# Side-chain swaps in a minibinder for a bacterial DUF3630 protein

The target, a bacterial DUF3630 domain-containing protein: MSNFDQNFEAARLASLAKQHSDIVKVTGEVVFRAEDDEDRLSGTSWTLEEDIFDQVTESGFKLHLLELLDDFIAHRGRCNELPKKEGIVRFGGGDLSIEWLPDGSTHLSDHSGEEQ

The starting binder, 82 residues long: SMRIETPADLDRWVERRAASAEGLSDAAKEDAKRKFRRYRDLQSHETVKGLPHPRTPRDKIAELVVWFERLLREAQAEARAQ

The two are predicted to dock like this:
Amino acid sequence: MSNFDQNFEAARLASLAKQHSDIVKVTGEVVFRAEDDEDRLSGTSWTLEEDIFDQVTESGFKLHLLELLDDFIAHRGRCNELPKKEGIVRFGGGDLSIEWLPDGSTHLSDHSGEEQ
Amino acid sequence: SMRIETPADLDRWVERRAASAEGLSDAAKEDAKRKFRRYRDLQSHETVKGLPHPRTPRDKIAELVVWFERLLREAQAEARAQ
């Protein structure tokens, strides 16, 4: 049984922000959501104050963030650490941070046995 | 080379592009394709300055081409480092 490393997420986000400092200076956020029935990323919603989406794609920042979020969800799943279904990554001023939302805040996690 | 305008075109291009990638084993090519398919299926929505940043199907395909090329380049670099 793997113990949950409380620095796993912050250290990886800090490294990503350092590699992409020009991007994370822009104020924005990424709301993310895991699959209902699996410990893996299902989608994201990006909100930025400046139009840098070409740079986000071509620099590899989007791909790398998606890989990290998928890893974070899987890691929490393996460690039985909650919450693990929804969160917000915030950036601006050169930093990245993550806030996990309580599971069930969208009411979809309350659908156990109702999705048939 | 083929034009990539539809998801079916993209799938065909991925197969041909992986097959032509030098310095990769068949297992490494399959691994890159598996990672690609994982991220191809992710939902993504974008808003800028409070307005939707519309993503056409063509925009998504272009992004996925960039993604697969990066996956292959990273795999090739790893193979050469061995």

The site combines an exposed target strand, Ser42 to Leu48, with a helical surface running from Phe53 to Asp70. The binder pairs its own strand with the target's through backbone hydrogen bonds and sets its second and third helices against the neighboring surface.

All structures and effects on binding here come from a structure prediction model, and none is measured. Each candidate is compared with the reference, the best design up to that point.

## T47P + K49P + R70Y

Binder Thr47 pairs with the backbone of target Trp46 and Leu48, and binder Lys49 with that of Leu48. Binder Arg70 contacts target Glu58, Gly60 and Leu63.

Predicted affinity falls sharply, and the candidate cannot be placed reliably on the target. Proline lacks a backbone NH, so disrupted strand pairing is plausible, though the swaps are not separated.

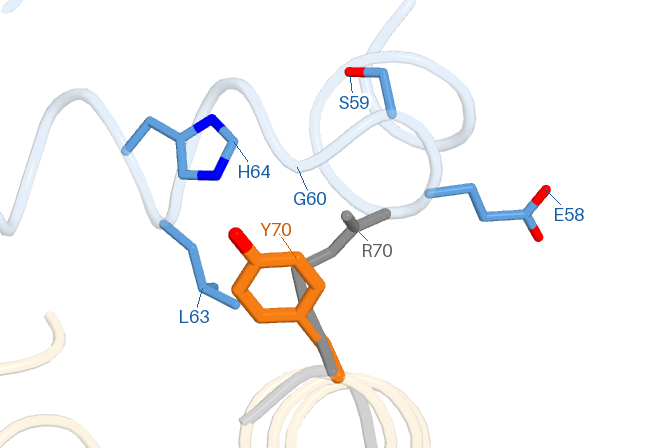
R70Y overlaid on the starting pose, with the old side chain gray, the new one orange, and target Glu58, Ser59, Gly60, Leu63 and His64 blue. Here and below, any dashes link polar atoms that lie close in one sampled model; the text counts only contacts that most of the models share.

## K35R + D41E + E63H

Binder Lys35 and Asp41 have no lasting partners, while binder Glu63 hydrogen-bonds to target Thr57 and forms a salt bridge with target Lys62.

The candidate scores above the start and becomes the reference. Arg35 now bridges to target Glu67 and Glu41 to target Arg40, while His63 rests against Thr57 in a shifted pose. Longer charged side chains may reach their partners more easily, but no single swap can take the credit.

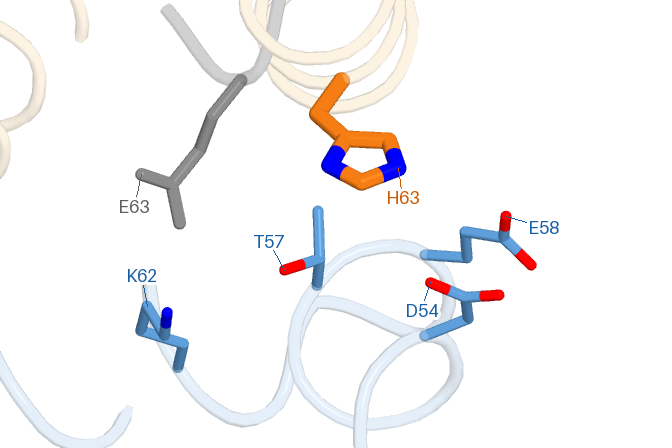
E63H beside target Asp54, Thr57, Glu58 and Lys62.

## W67V

In the shifted pose, Trp67 on the binder's third helix lies against target Thr57 and Lys62 and hydrogen-bonds to the Thr57 backbone.

The predicted effect is positive, and the swap is kept. Valine only grazes Thr57, but the binder moves again, gaining strand hydrogen bonds to target Thr44 and Trp46. Removing the bulky ring probably lets the strand seat better.

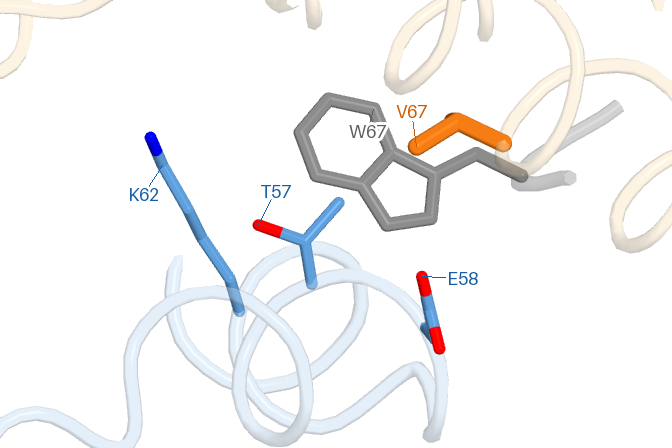
W67V near target Thr57, Glu58 and Lys62.

## Y39W + R70E

Tyr39, on the binder's second helix, sits against target Lys62, Leu63 and Leu66. Binder Arg70 hydrogen-bonds to the backbone of target Glu58 and Ser59.

This pair scores far below the reference. Trp39 keeps the same neighbors, whereas Glu70 disengages. The larger ring may fit poorly, or the carboxylate may be unwelcome near target Glu58 and the backbone carbonyls.

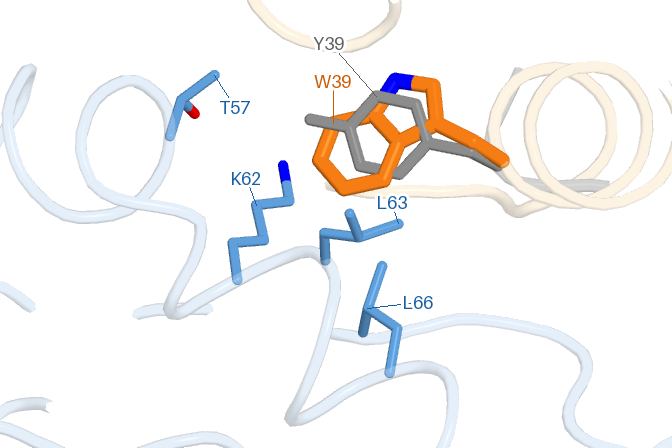
Y39W among target Thr57, Lys62, Leu63 and Leu66.

## R35M + E46V + R55K

Binder Arg35, Glu46 and Arg55 form salt bridges with target Glu67, Lys62 and Asp54, respectively.

Together the swaps are expected to reduce affinity greatly. Lys55 preserves its bridge, but Met35 hardly reaches Glu67, and Val46 makes nonpolar contact with target Trp46 and Phe53. Lost charge pairing is a likely contributor.

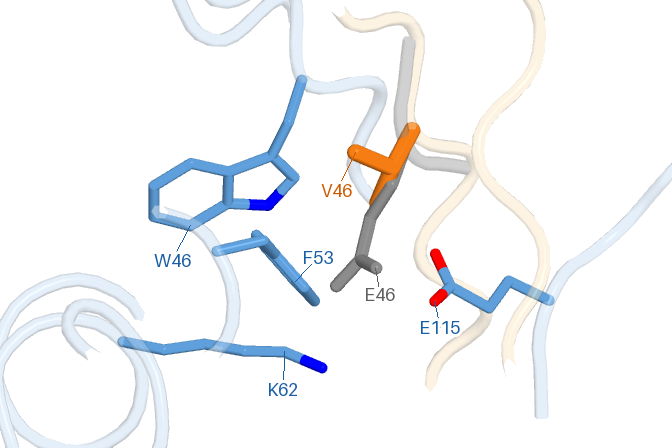
E46V with target Trp46, Phe53, Lys62 and Glu115.

## R35N + H53Y

Binder Arg35 pairs with target Glu67. His53, in a binder loop, hydrogen-bonds to target Asp51 and leans on target Phe53.

The predicted effect is strongly negative. Asn35 loses its partner, and Tyr53 retains the packing without the hydrogen bond. Either missing polar interaction could matter.

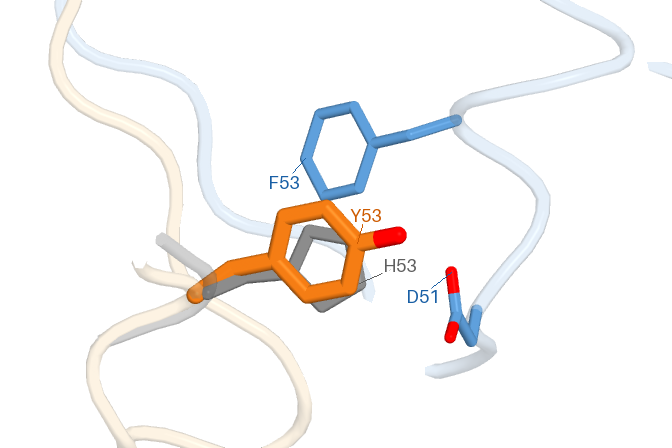
H53Y next to target Asp51 and Phe53.

## E41D

Glu41, on the binder's second helix, bridges to target Arg40. This swap restores the starting residue.

Predicted affinity is essentially unchanged, and the reference keeps Glu41. The shorter aspartate loses the bridge, suggesting that this charge pair contributes little.

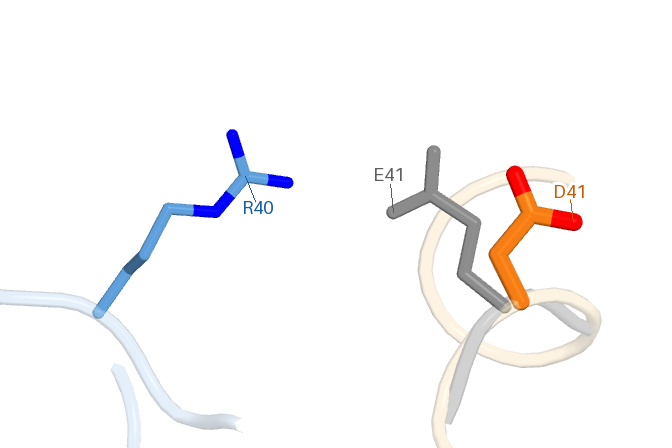
E41D and target Arg40.

## R35H

Here binder Arg35, the second-helix partner of target Glu67, changes alone.

Predicted affinity falls steeply. Histidine, shorter and mostly neutral, only brushes Glu67. This salt bridge appears to matter much more than the one at binder position 41, so similar-looking contacts need not have similar value.

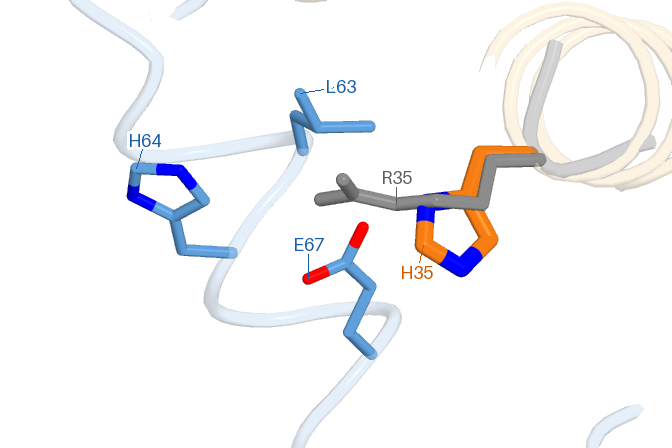
R35H near target Leu63, His64 and Glu67.

## E46Q + R70G

Glu46, on the binder strand, touches target Phe53 and bridges to target Lys62. Binder Arg70 reaches the target backbone at Glu58 and Ser59.

The candidate scores level with the reference and is not adopted. Gln46 keeps Phe53 but loses the bridge, and Gly70 makes no lasting contact. Both sets of polar interactions seem dispensable, although new hydrogen bonds to target Ser42 and Thr57 may compensate.

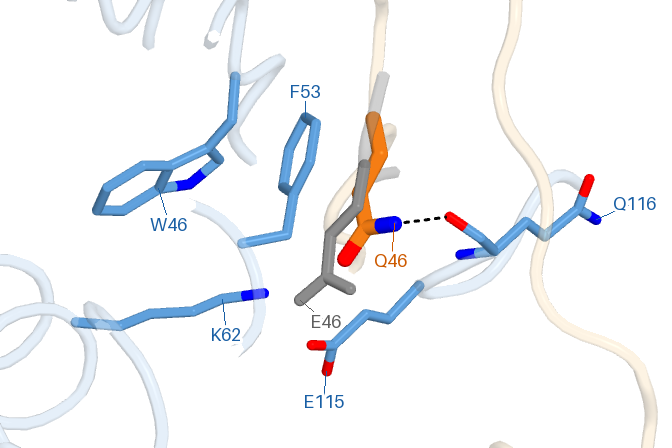
E46Q with target Trp46, Phe53, Lys62, Glu115 and Gln116.

## R35S + T47V

Binder Arg35 engages target Glu67 through its side chain, while binder Thr47 engages target Trp46 and Leu48 through its backbone.

The predicted effect is large and negative. Val47, well suited to a strand, preserves the pairing and adds contact with the target's own Thr47. Ser35 cannot reach Glu67, making that loss the likelier cause.

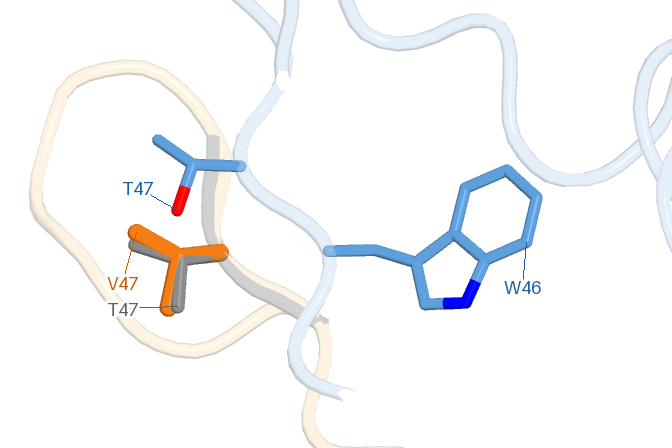
Binder swap T47V opposite target Trp46 and Thr47.

## L42F + H53M + E74W

Leu42, in the loop before the binder strand, nestles against target Leu41, Ser42 and Leu66. Binder His53 and Glu74 hydrogen-bond to target Asp51 and His64, respectively.

The combination scores below the reference. Phe42 extends to target Asp70 and Trp74 covers target Gly60, Leu63 and His64, but both hydrogen bonds disappear. The added nonpolar bulk may not repay those losses.

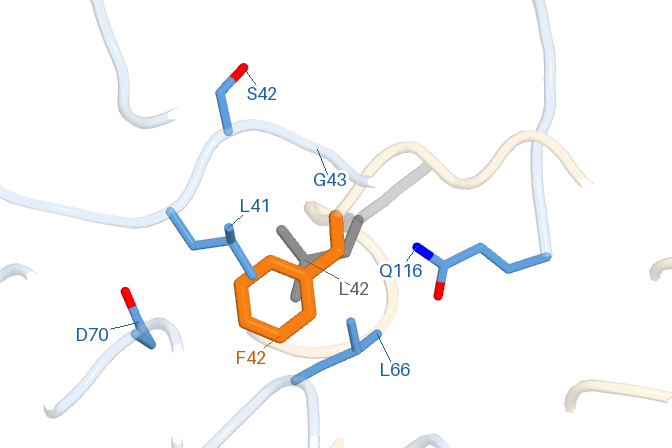
L42F among target Leu41, Ser42, Leu66, Asp70 and Gln116.

## R70K

From the binder's third helix, Arg70 donates hydrogen bonds to the backbone of target Glu58 and Ser59.

The predicted effect is neutral, so arginine stays. Lysine still bonds to Ser59 and touches target Gly60, which apparently makes it an adequate substitute.

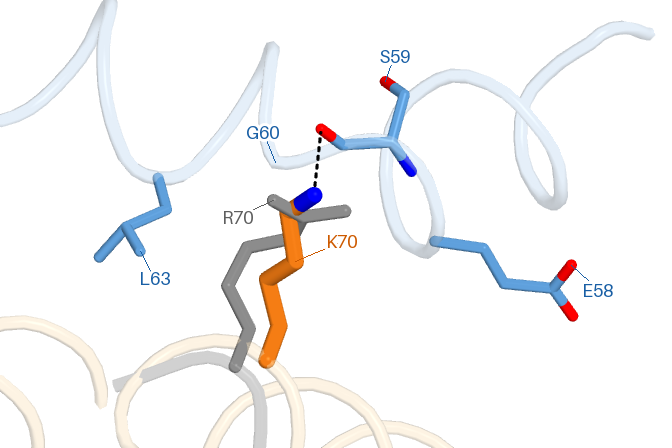
R70K beside target Glu58, Ser59, Gly60 and Leu63.

## R38Q

Arg38, on the binder's second helix, bridges to target Asp70 and bonds to the backbone of target Leu41, but lies near the like-charged target Arg40.

Predicted affinity holds steady, and the reference stands. Gln38 gives up both interactions and only skims Arg40. Relief from charge repulsion may offset the lost attraction.

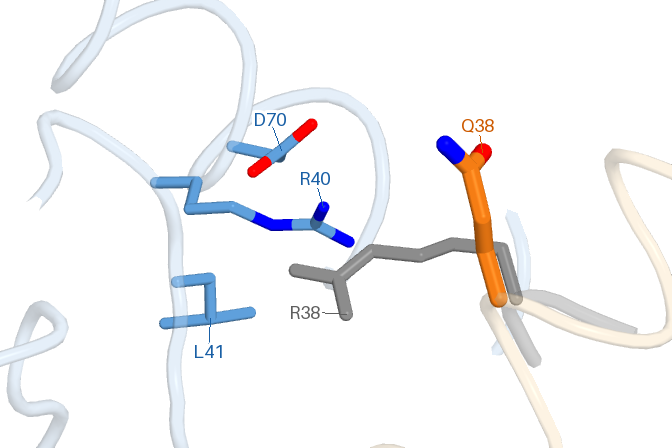
R38Q with target Arg40, Leu41 and Asp70.

## E46M + L71W

Binder Glu46 contacts target Phe53 and Lys62, and Leu71 on the binder's third helix meets target Leu63.

These swaps are expected to reduce affinity substantially. Met46 lies against target Trp46 and Phe53 without the salt bridge, while Trp71 gains no new partner. Since the E46Q candidate tolerates losing that bridge, the contacts do not readily explain the drop.

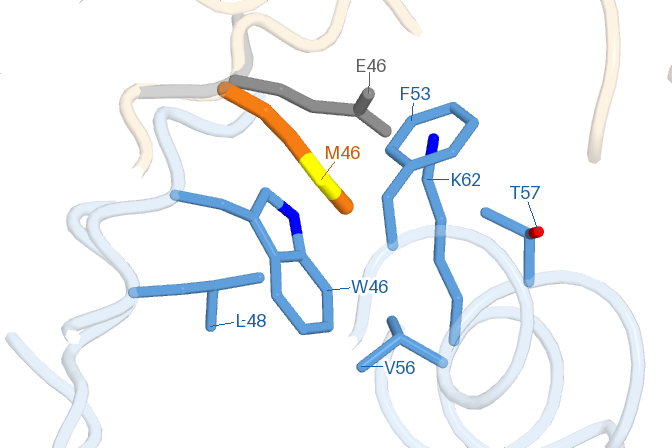
E46M amid target Trp46, Leu48, Phe53 and Lys62.

## L42H + T47P

Binder Leu42 touches target Leu41, Ser42 and Leu66, and binder Thr47 pairs with the target strand.

Predicted affinity falls. His42 still meets both leucines, but Pro47 loses the backbone bonds to target Trp46 and Leu48 and simply rests on target Ser45. Interrupted pairing, a polar ring against leucines, or both could be responsible.

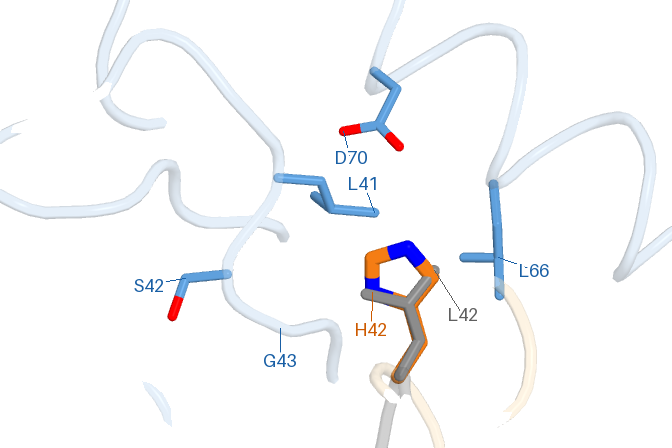
L42H near target Leu41, Ser42, Leu66 and Asp70.

## R38Y

Binder Arg38 links to target Asp70 and the Leu41 backbone, close to target Arg40.

The candidate scores far below the reference. Tyr38 hydrogen-bonds to Asp70 and presses against Arg40, which loses its bridge to binder Glu41. Because R38Q and E41D are both tolerated, an awkward fit of the rigid ring seems likelier than any one lost bond.

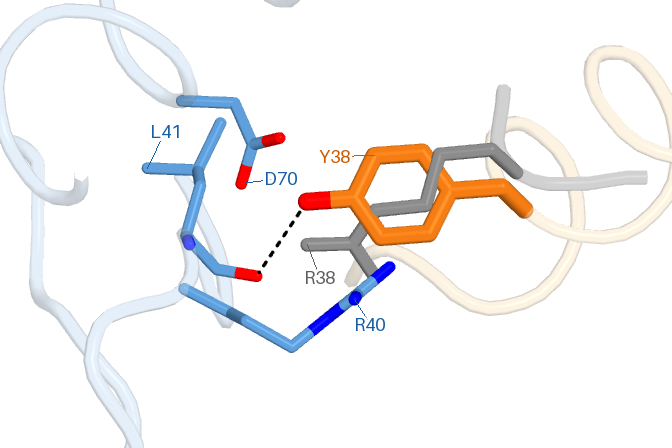
R38Y beside target Arg40, Leu41 and Asp70.

## R35Y

An aromatic residue replaces binder Arg35, which pairs with target Glu67.

The predicted effect is heavily negative. Tyr35 lies against target Leu63 and Glu67 but carries no charge. Packing apparently cannot stand in for this salt bridge.

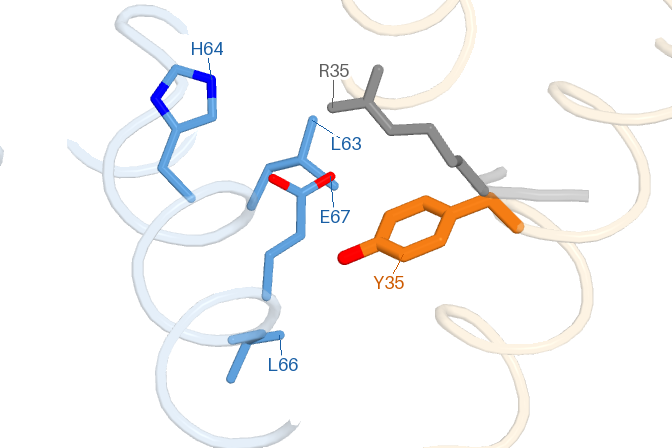
R35Y with target Leu63, His64, Leu66 and Glu67.

## S44H

Ser44, on the binder strand, hydrogen-bonds to target Thr44 and Lys62.

The candidate scores about even with the reference and is set aside. His44 trades those bonds for packing against Lys62. New contacts elsewhere, with target Ser42 and Thr57, may balance the exchange.

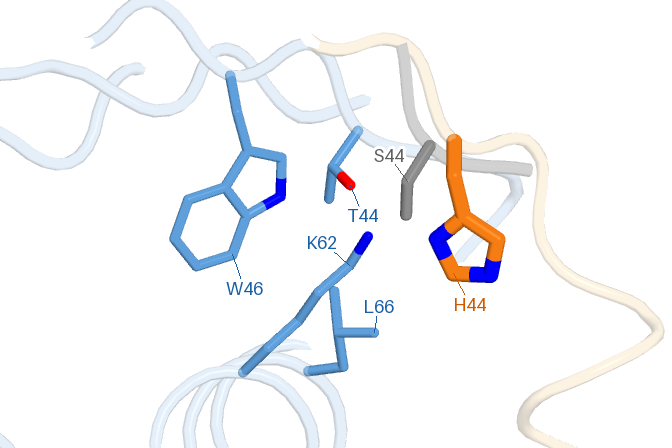
S44H among target Thr44, Trp46, Lys62 and Leu66.

## L42I + R70Y

Binder Leu42 sits against target Leu41, Ser42 and Leu66, while binder Arg70 bonds to the backbone of target Glu58 and Ser59.

Predicted affinity rises, and both swaps are kept. Ile42 retains the two leucines, and Tyr70 spreads across target Ser59, Gly60, Leu63 and His64. The target's terminal Gln116 also gains hydrogen bonds to binder Tyr39 and the Ile42 backbone.

A flat ring may suit the surface left open by glycine, though neither swap is tested alone. R70Y also appears in the first candidate, whose poor result now points more toward the prolines.

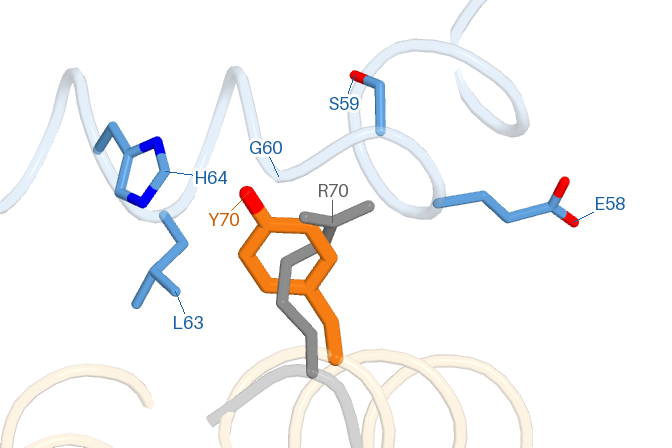
R70Y alongside target Glu58, Ser59, Gly60, Leu63 and His64.

## K35R + D41E + L42I + E63H + W67V + R70Y

The best design overall carries these swaps. It scores far above the start, and its interface is predicted with confidence.

Its sequence: SMRIETPADLDRWVERRAASAEGLSDAAKEDAKRRFRRYREIQSHETVKGLPHPRTPRDKIAHLVVVFEYLLREAQAEARAQ

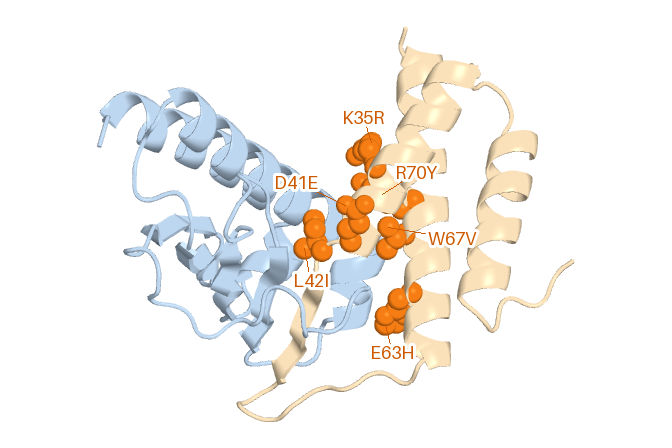
The whole complex, with the target pale blue, the binder pale orange, and side chains that differ from the start as orange spheres.

## What this target wants from a binder

The predictions most clearly favor arginine at binder position 35, facing target Glu67. Every candidate that replaces it scores far lower. They also favor an unbroken binder backbone pairing from Gln43 to Lys49 along target Ser42 to Leu48.

Around these anchors, the preferred binder places Tyr39 and Ile42 against the target's patch of Leu41, Leu63 and Leu66, Tyr70 over target Gly60, and a small valine at position 67. It retains His53 against target Asp51 and Phe53, although that position is never varied alone. The salt bridges from binder positions 38, 41 and 46 appear more negotiable.

The predictions argue against proline in the pairing segment, tyrosine at binder position 38 and tryptophan at 67. Tryptophan at 39, 71 or 74 and nonpolar residues at 46 also deserve caution, though they appear only alongside other swaps.